Designing a minibinder against a DUF309 protein

The target is a DUF309 domain-containing protein from Kurthia.

Target sequence: MHPMNHPAFVQFLTYFNGNQDFFECHEVLEDYWKEIAERERKHPLVGYIQLATGLYHWRRGNSRGAKTLLVRSHALLHAARTTPFAEKIDYDDLLHQIEQTRLAITEGARFETFSIGITDHLLKEMVQNEIEQLPVIDPDYLLNKHCLRDRTEVIEARELALATKQR

Starting minibinder: MRPPEEVLAIARSFPSLEDYVRFLAFAATEEDYSDFVRLAVSNPELRRELEELADEGMLPADNLLAAVDLEEEAQARRASGGGGSSQ

Every structure and binding effect described here is a computed prediction, and none has been measured.

1. What does Phe14Tyr + Glu30Gln + Gly57Thr + Ala67Ser do to the starting design, our first template? It makes a far poorer predicted binder. In the template, Phe14 rests on target Val154, while Glu30 lies against target Asn62 and hydrogen-bonds to the backbone of target Ser63. Neutral glutamine may accept that bond less well, but the model cannot place this design reliably, and no swap can be singled out.

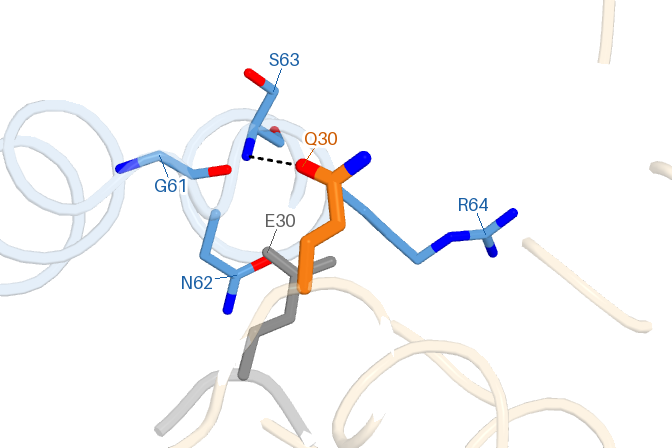
Glu30Gln is shown near target Asn62, Ser63 and Arg64, with the old side chain gray, the new one orange and target residues blue. Throughout, dashed lines are the polar contacts of just the one model drawn; the discussion ignores those that don't recur across predictions.

2. How does Ala25Tyr + Asp62Gln fare? By the model, it is much less likely to bind. Ala25, in the binder's second helix, hydrogen-bonds through its backbone to target His57, and Asp62, in the fifth, forms salt bridges with target Arg41 and Arg72. No dependable complex emerges. Tyrosine may crowd a close approach, and glutamine lacks the charge those arginines pair with.

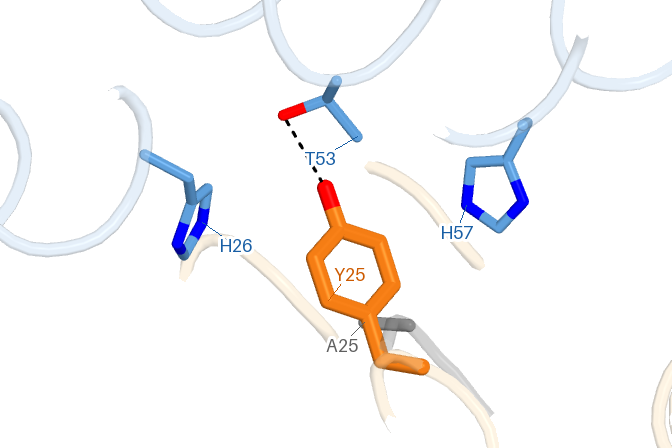
Ala25Tyr is shown with target His26, Thr53 and His57.

3. What about Ala27Glu + Pro60Gln? This is a better predicted binder, and it becomes the template. Glu27 keeps alanine's backbone hydrogen bond to target Arg60 and also reaches target His146. Where proline only grazed target Glu30, Gln60 hydrogen-bonds to target His26. Binder Phe26 gains a backbone bond to target Arg60, though Glu6 leaves target Leu162. Longer polar side chains seem to suit these sites, but either swap could be responsible.

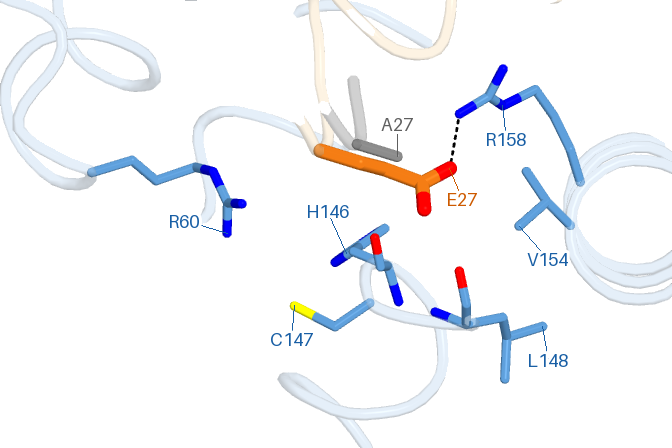
Ala27Glu is shown with target Arg60, His146 and Cys147.

4. Where does Glu27Ile + Asp62Glu take us? It gives a much poorer predicted binder, whose position on the target is uncertain. Branched isoleucine may fit badly where Glu27 meets target Arg60 and His146. Glutamate preserves the charge that binder Asp62 offers target Arg41 and Arg72, so if that swap matters, its extra length is the likely reason.

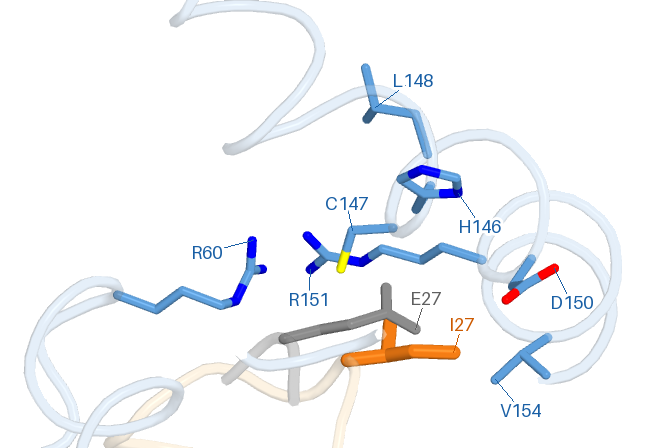
Glu27Ile is shown with target Arg60, His146 and Cys147.

5. What happens with the charge reversals Glu27Lys + Glu30Lys? The model finds the design far less likely to bind and settles on no trustworthy arrangement. The template's Glu27 sits by target Arg60, and its Glu30 against target Asn62, near Arg64. Lysines would bring positive charge to an already positive surface, so repulsion is a reasonable inference.

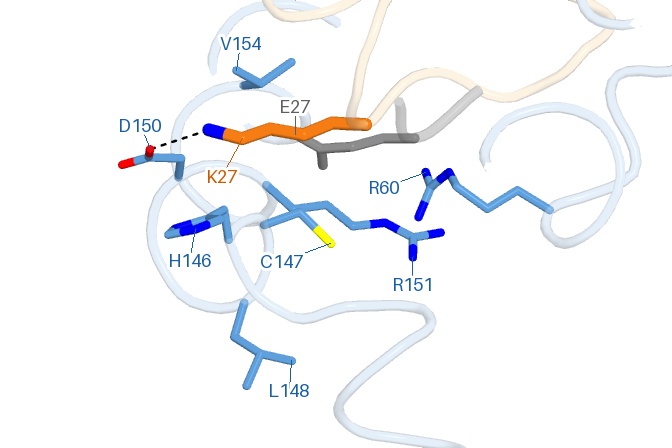
Glu27Lys is shown with target Arg60, His146 and Arg151.

6. And Pro15Ala + Ala28Glu, both in binder loops? The result is a far poorer predicted binder, with no reliable complex. Neither original residue holds a lasting contact with the target, so the contacts do not explain it. The swaps might disturb the loops on either side of the second helix.

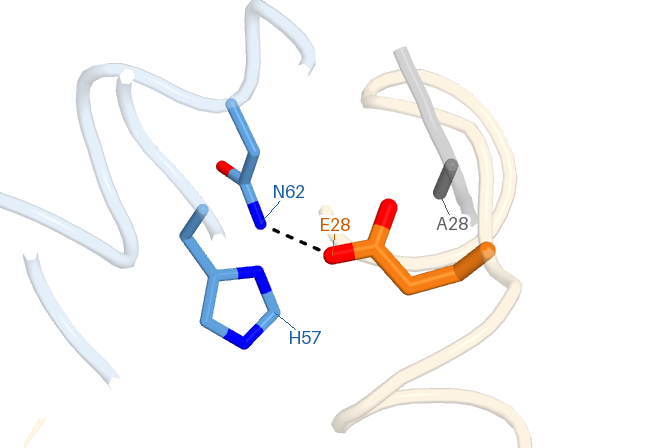
Ala28Glu is shown with target His57 and Asn62.

7. What does Leu24Pro do within the second helix? It leaves the design much less likely to bind, by the model, which cannot place it with confidence. Leu24 only brushes target His57, so little direct contact is at stake. Proline lacks the backbone hydrogen a helix needs, and probably distorts the stretch that presents binder Ala25, Phe26 and Glu27.

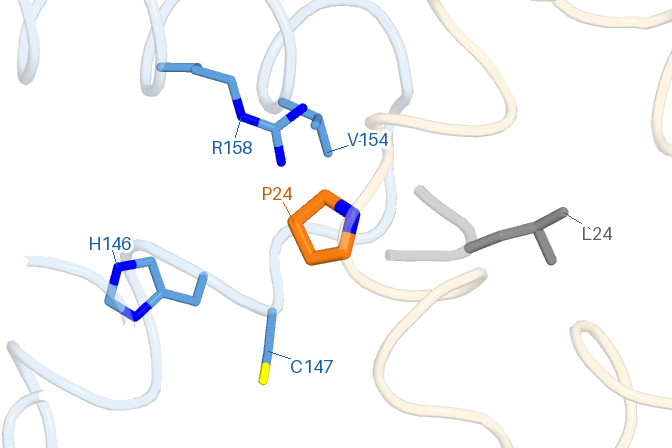
Leu24Pro is laid onto the template's pose, with target His146, Cys147, Val154 and Arg158.

8. How does Phe26Val + Glu56Gln compare? It is a far poorer predicted binder, without a dependable placement. Binder Phe26 nestles among target Phe23, His26 and Tyr56, and its backbone bonds to target Tyr56 and Arg60. Glu56 merely skims target Arg39. Valine cannot fill a ring's space, making it the likelier cause, although the swaps are not tested apart.

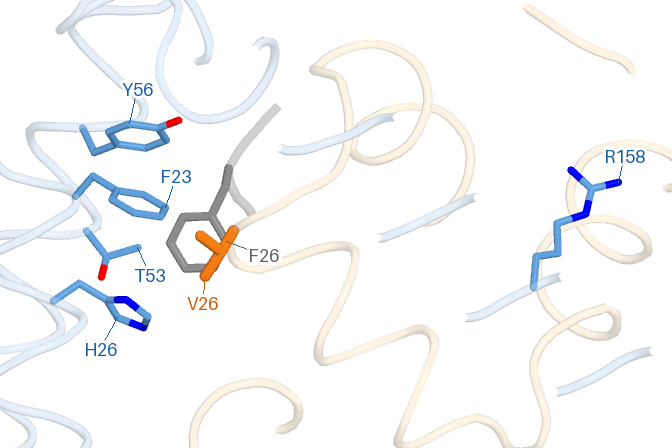
Phe26Val is shown with target Phe23, His26, Thr53 and Tyr56.

9. What comes of Asn63Asp, in the fifth helix? By the model, this design is more likely to bind, and it is the new template. Asparagine hydrogen-bonds to target Gln50 and Arg72 and lies against target Leu69. Aspartate keeps the Gln50 and Leu69 contacts and forms a salt bridge with Arg72, while binder Gln60 gains a hydrogen bond to target Glu30. Adding a complementary charge with almost no change of shape probably explains the gain.

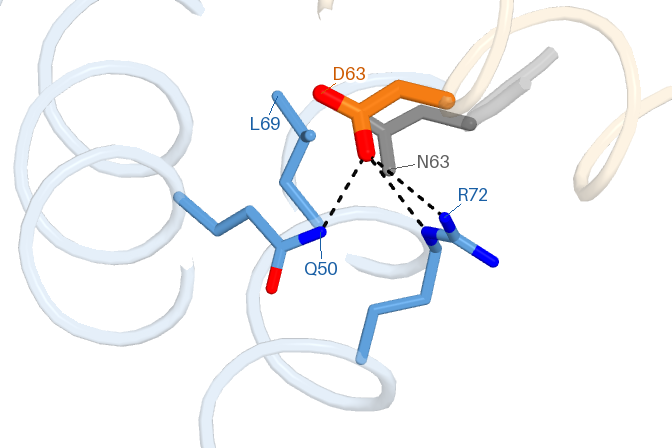
Asn63Asp is shown with target Gln50, Leu69 and Arg72.

10. What follows from Ala28Met + Val37Met? We get a poorer predicted binder. The original residues hardly reach the target, whereas Met28, in a loop, lies against target His57, and Met37, in the third helix, against target Arg64. However, binder Tyr33 loses its own contact with His57. The new bulk may displace a more useful interaction.

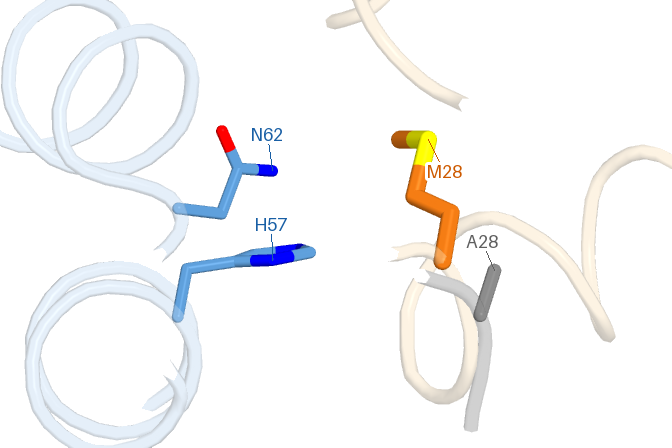
Ala28Met is shown with target His57 and Asn62.

11. What is the effect of Asp63Gln? The design is far less likely to bind, by the model. Glutamine still touches target Leu69 but loses the hydrogen bond to target Gln50 and the salt bridge to Arg72. Binder Ile10 also leaves target Arg158. Since neutral asparagine could bond to Gln50 and Arg72, length seems to matter here as well as charge.

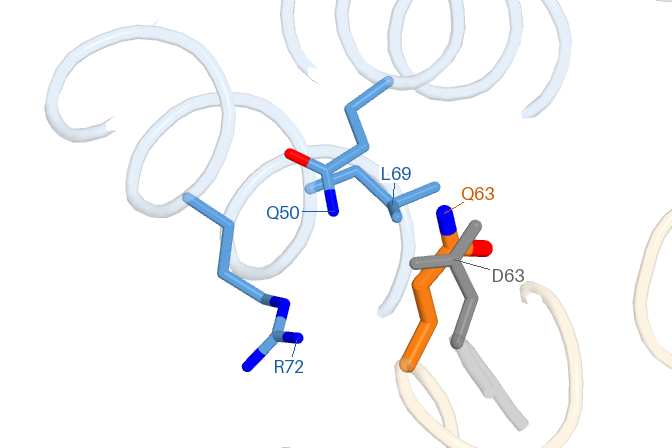
Asp63Gln is shown with target Gln50, Leu69 and Arg72.

12. How about Pro15Glu + Glu71Arg? This is a much poorer predicted binder. Binder position 15 stays clear of the target, but at 71, in the fifth helix, a salt bridge to target Arg64 gives way to neighbouring positive charges. Binder Tyr33 loses target His57 and Arg64, and Gln60 loses its bond to target Glu30. Repulsion is plausible, though removing the loop proline may contribute.

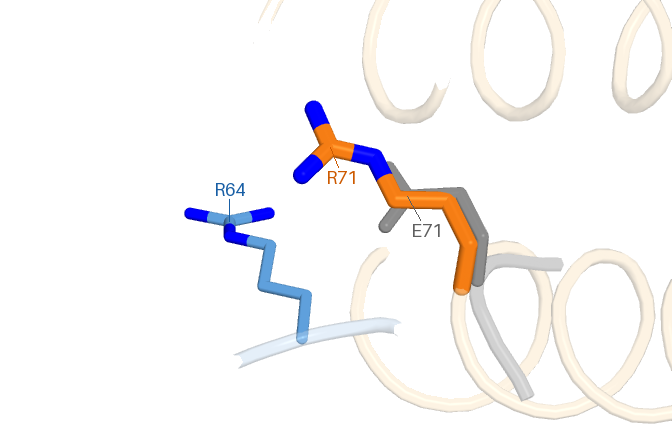
Glu71Arg is shown with target Arg64.

13. What do we get from Arg22Trp + Ser86Asp? We get a better predicted binder, which takes over as the template. Arg22, in the second helix, has no lasting partner, whereas tryptophan lies against target Phe23 and His26, the rings that binder Phe26 also meets. Ile10 loses target Arg158, and position 86, in the binder's tail, remains unengaged. The added aromatic packing is the likelier cause, though it is not isolated.

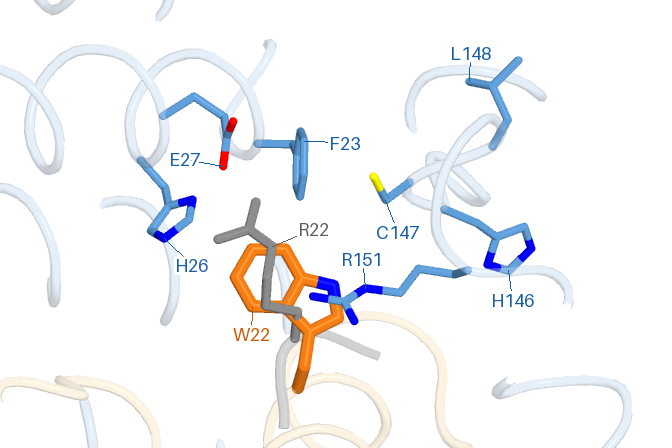
Arg22Trp is shown with target Phe23, His26 and Glu27.

14. What if the aromatics change, with Trp22Tyr + Phe26Trp? The model rates this design less likely to bind. Tyr22 leaves target Phe23 and His26 to hydrogen-bond with target Arg149 and lean on Arg151. Trp26 keeps phenylalanine's partners and adds target His146. Binder Glu30 gains a bond to the backbone of target Arg64, while Gln60 loses its bond to target Glu30. The new contacts apparently fail to make up for those surrendered.

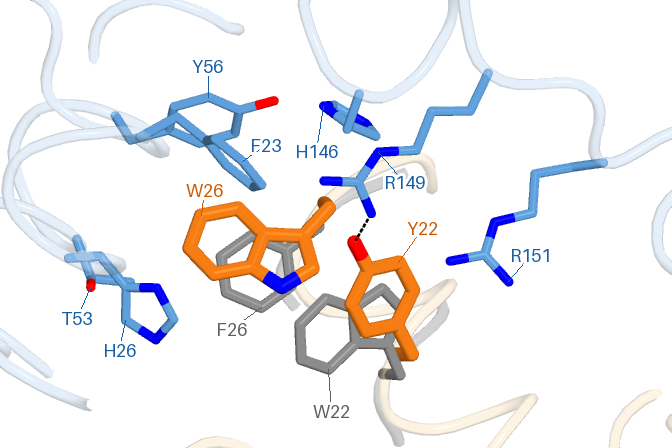
Phe26Trp and Trp22Tyr are shown with target Phe23, His26, Tyr56, His146, Arg149 and Arg151.

15. How does Glu18Arg + Asp32Glu + Glu56Arg + Gly83Glu turn out? It is a better predicted binder and is carried forward as the template. In the third helix, Asp32 has no regular partner by now, while the longer Glu32 forms a salt bridge with target Arg151. Binder positions 18 and 83 stay unengaged, and 56 still just grazes target Arg39. Phe26's backbone bonds to target Arg60, and binder Glu30 to the backbone of target Arg64, though Glu27 loses target His146. The salt bridge may help, but the credit cannot be divided.

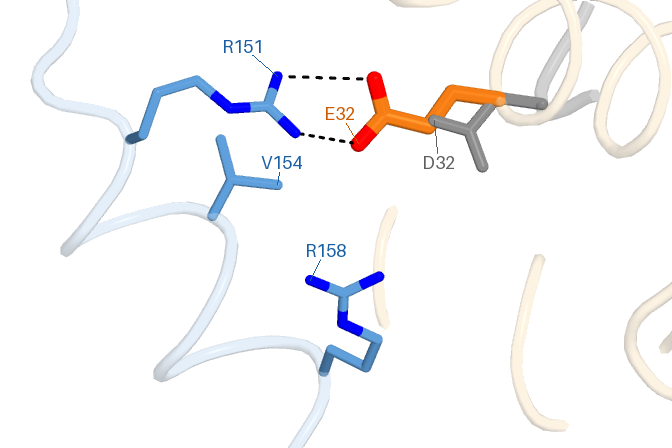
Asp32Glu is shown with target Arg151, Val154 and Arg158.

16. What does Gln60Ser + Asp62Tyr do in the fifth helix? By the model, it makes binding much less likely. Serine seems too short for glutamine's hydrogen bonds to target His26 and Glu30. Tyrosine still lies against target Arg41 but cannot keep aspartate's salt bridges to it and Arg72. The losses spread: binder Asp63 loses its salt bridge, Trp22 leaves target His26, and Ala25 loses its bond to target His57.

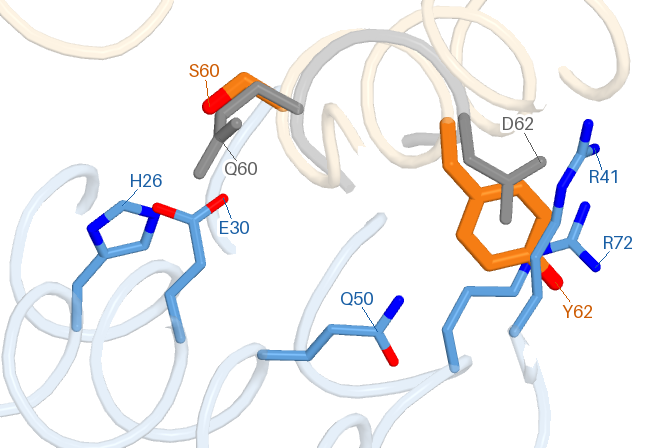
Asp62Tyr and Gln60Ser are shown with target His26, Glu30, Arg41 and Arg72.

17. And Met1Gly + Glu30Tyr? The design is a far poorer predicted binder. The binder's first residue is unengaged either way. Tyr30 lies against target Asn62 and Arg64 but lacks glutamate's hydrogen bonds to the backbone of target Ser63 and Arg64, and Phe26 loses its bond to target Arg60. A carboxylate suits exposed backbone NH groups, and a ring is probably a weak substitute.

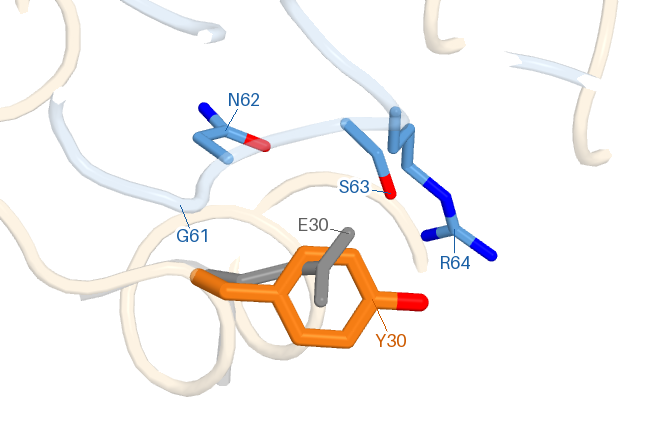
Glu30Tyr is shown with target Asn62, Ser63 and Arg64.

18. What results from Glu6Tyr + Ala67Leu? The model makes this design far less likely to bind. Tyr6, in the first helix, keeps glutamate's contacts with target Leu162 and Lys165, but without the charge. Ala67, in the fifth, only brushes target Thr68, whereas leucine presses against Thr68 and Arg64. Binder Glu30 and Tyr33 both lose their hold on Arg64, suggesting that leucine crowds them out, though Tyr6 may share the blame.

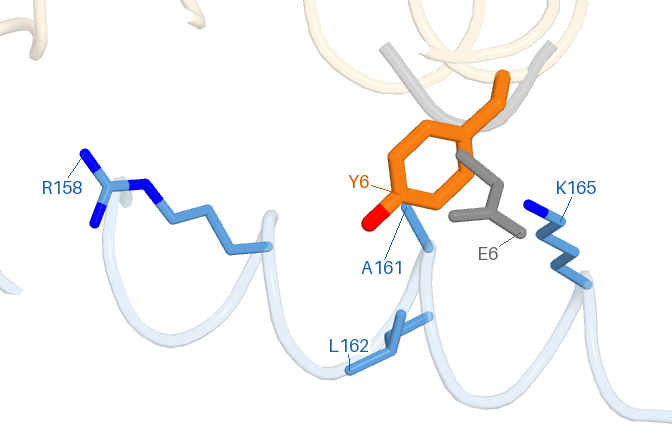
Glu6Tyr is shown with target Arg158, Ala161, Leu162 and Lys165.

Which design comes out best? Design 15 is a far better predicted binder than the start, and its interface is modelled with confidence. It carries Glu18Arg + Arg22Trp + Ala27Glu + Asp32Glu + Glu56Arg + Pro60Gln + Asn63Asp + Gly83Glu + Ser86Asp.

Final sequence: MRPPEEVLAIARSFPSLRDYVWFLAFEATEEEYSDFVRLAVSNPELRRELEELADRGMLQADDLLAAVDLEEEAQARRASGGEGSDQ

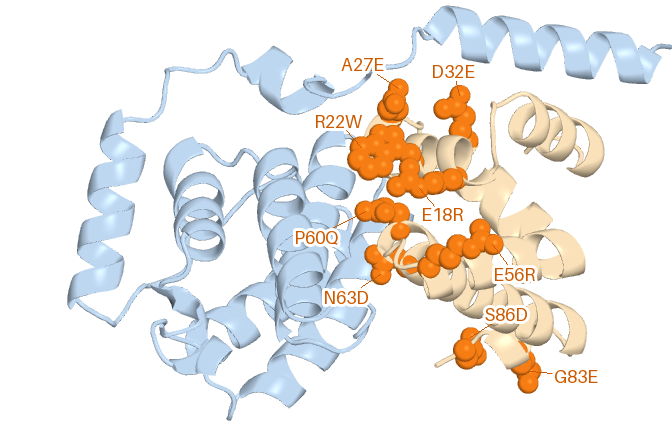
The final complex has the target in pale blue, the binder in pale orange and side chains that differ from the start as orange spheres.

So what does this target want? The predictions favor aromatic packing from the binder's second helix, with Trp22 and Phe26 against target Phe23 and His26, and the backbone of residues 25 to 27 bonded to target Tyr56, His57 and Arg60. Binder Tyr33 covers target His57, Asn62 and Arg64, and Leu59 meets the hydrophobic target Trp33, Val46 and Ile49, although neither is varied here.

Around these, the predictions favor acids facing the target's arginines: short aspartates at binder 62 and 63 for Arg41 and Arg72, Glu71 for Arg64, Glu32 for Arg151 and Glu27 near Arg60. They also favor hydrogen bonds from binder Glu30 to the target backbone and from Gln60 to target His26 and Glu30.

The clearest things to avoid, by the model, are proline at binder position 24 and glutamine at 63. Combined swaps also caution against positive charge at 27, 30 or 71, resizing Phe26, replacing Asp62 or Pro15, and adding bulk at 25, 28, 37 or 67, where a new contact may come at the cost of an established one.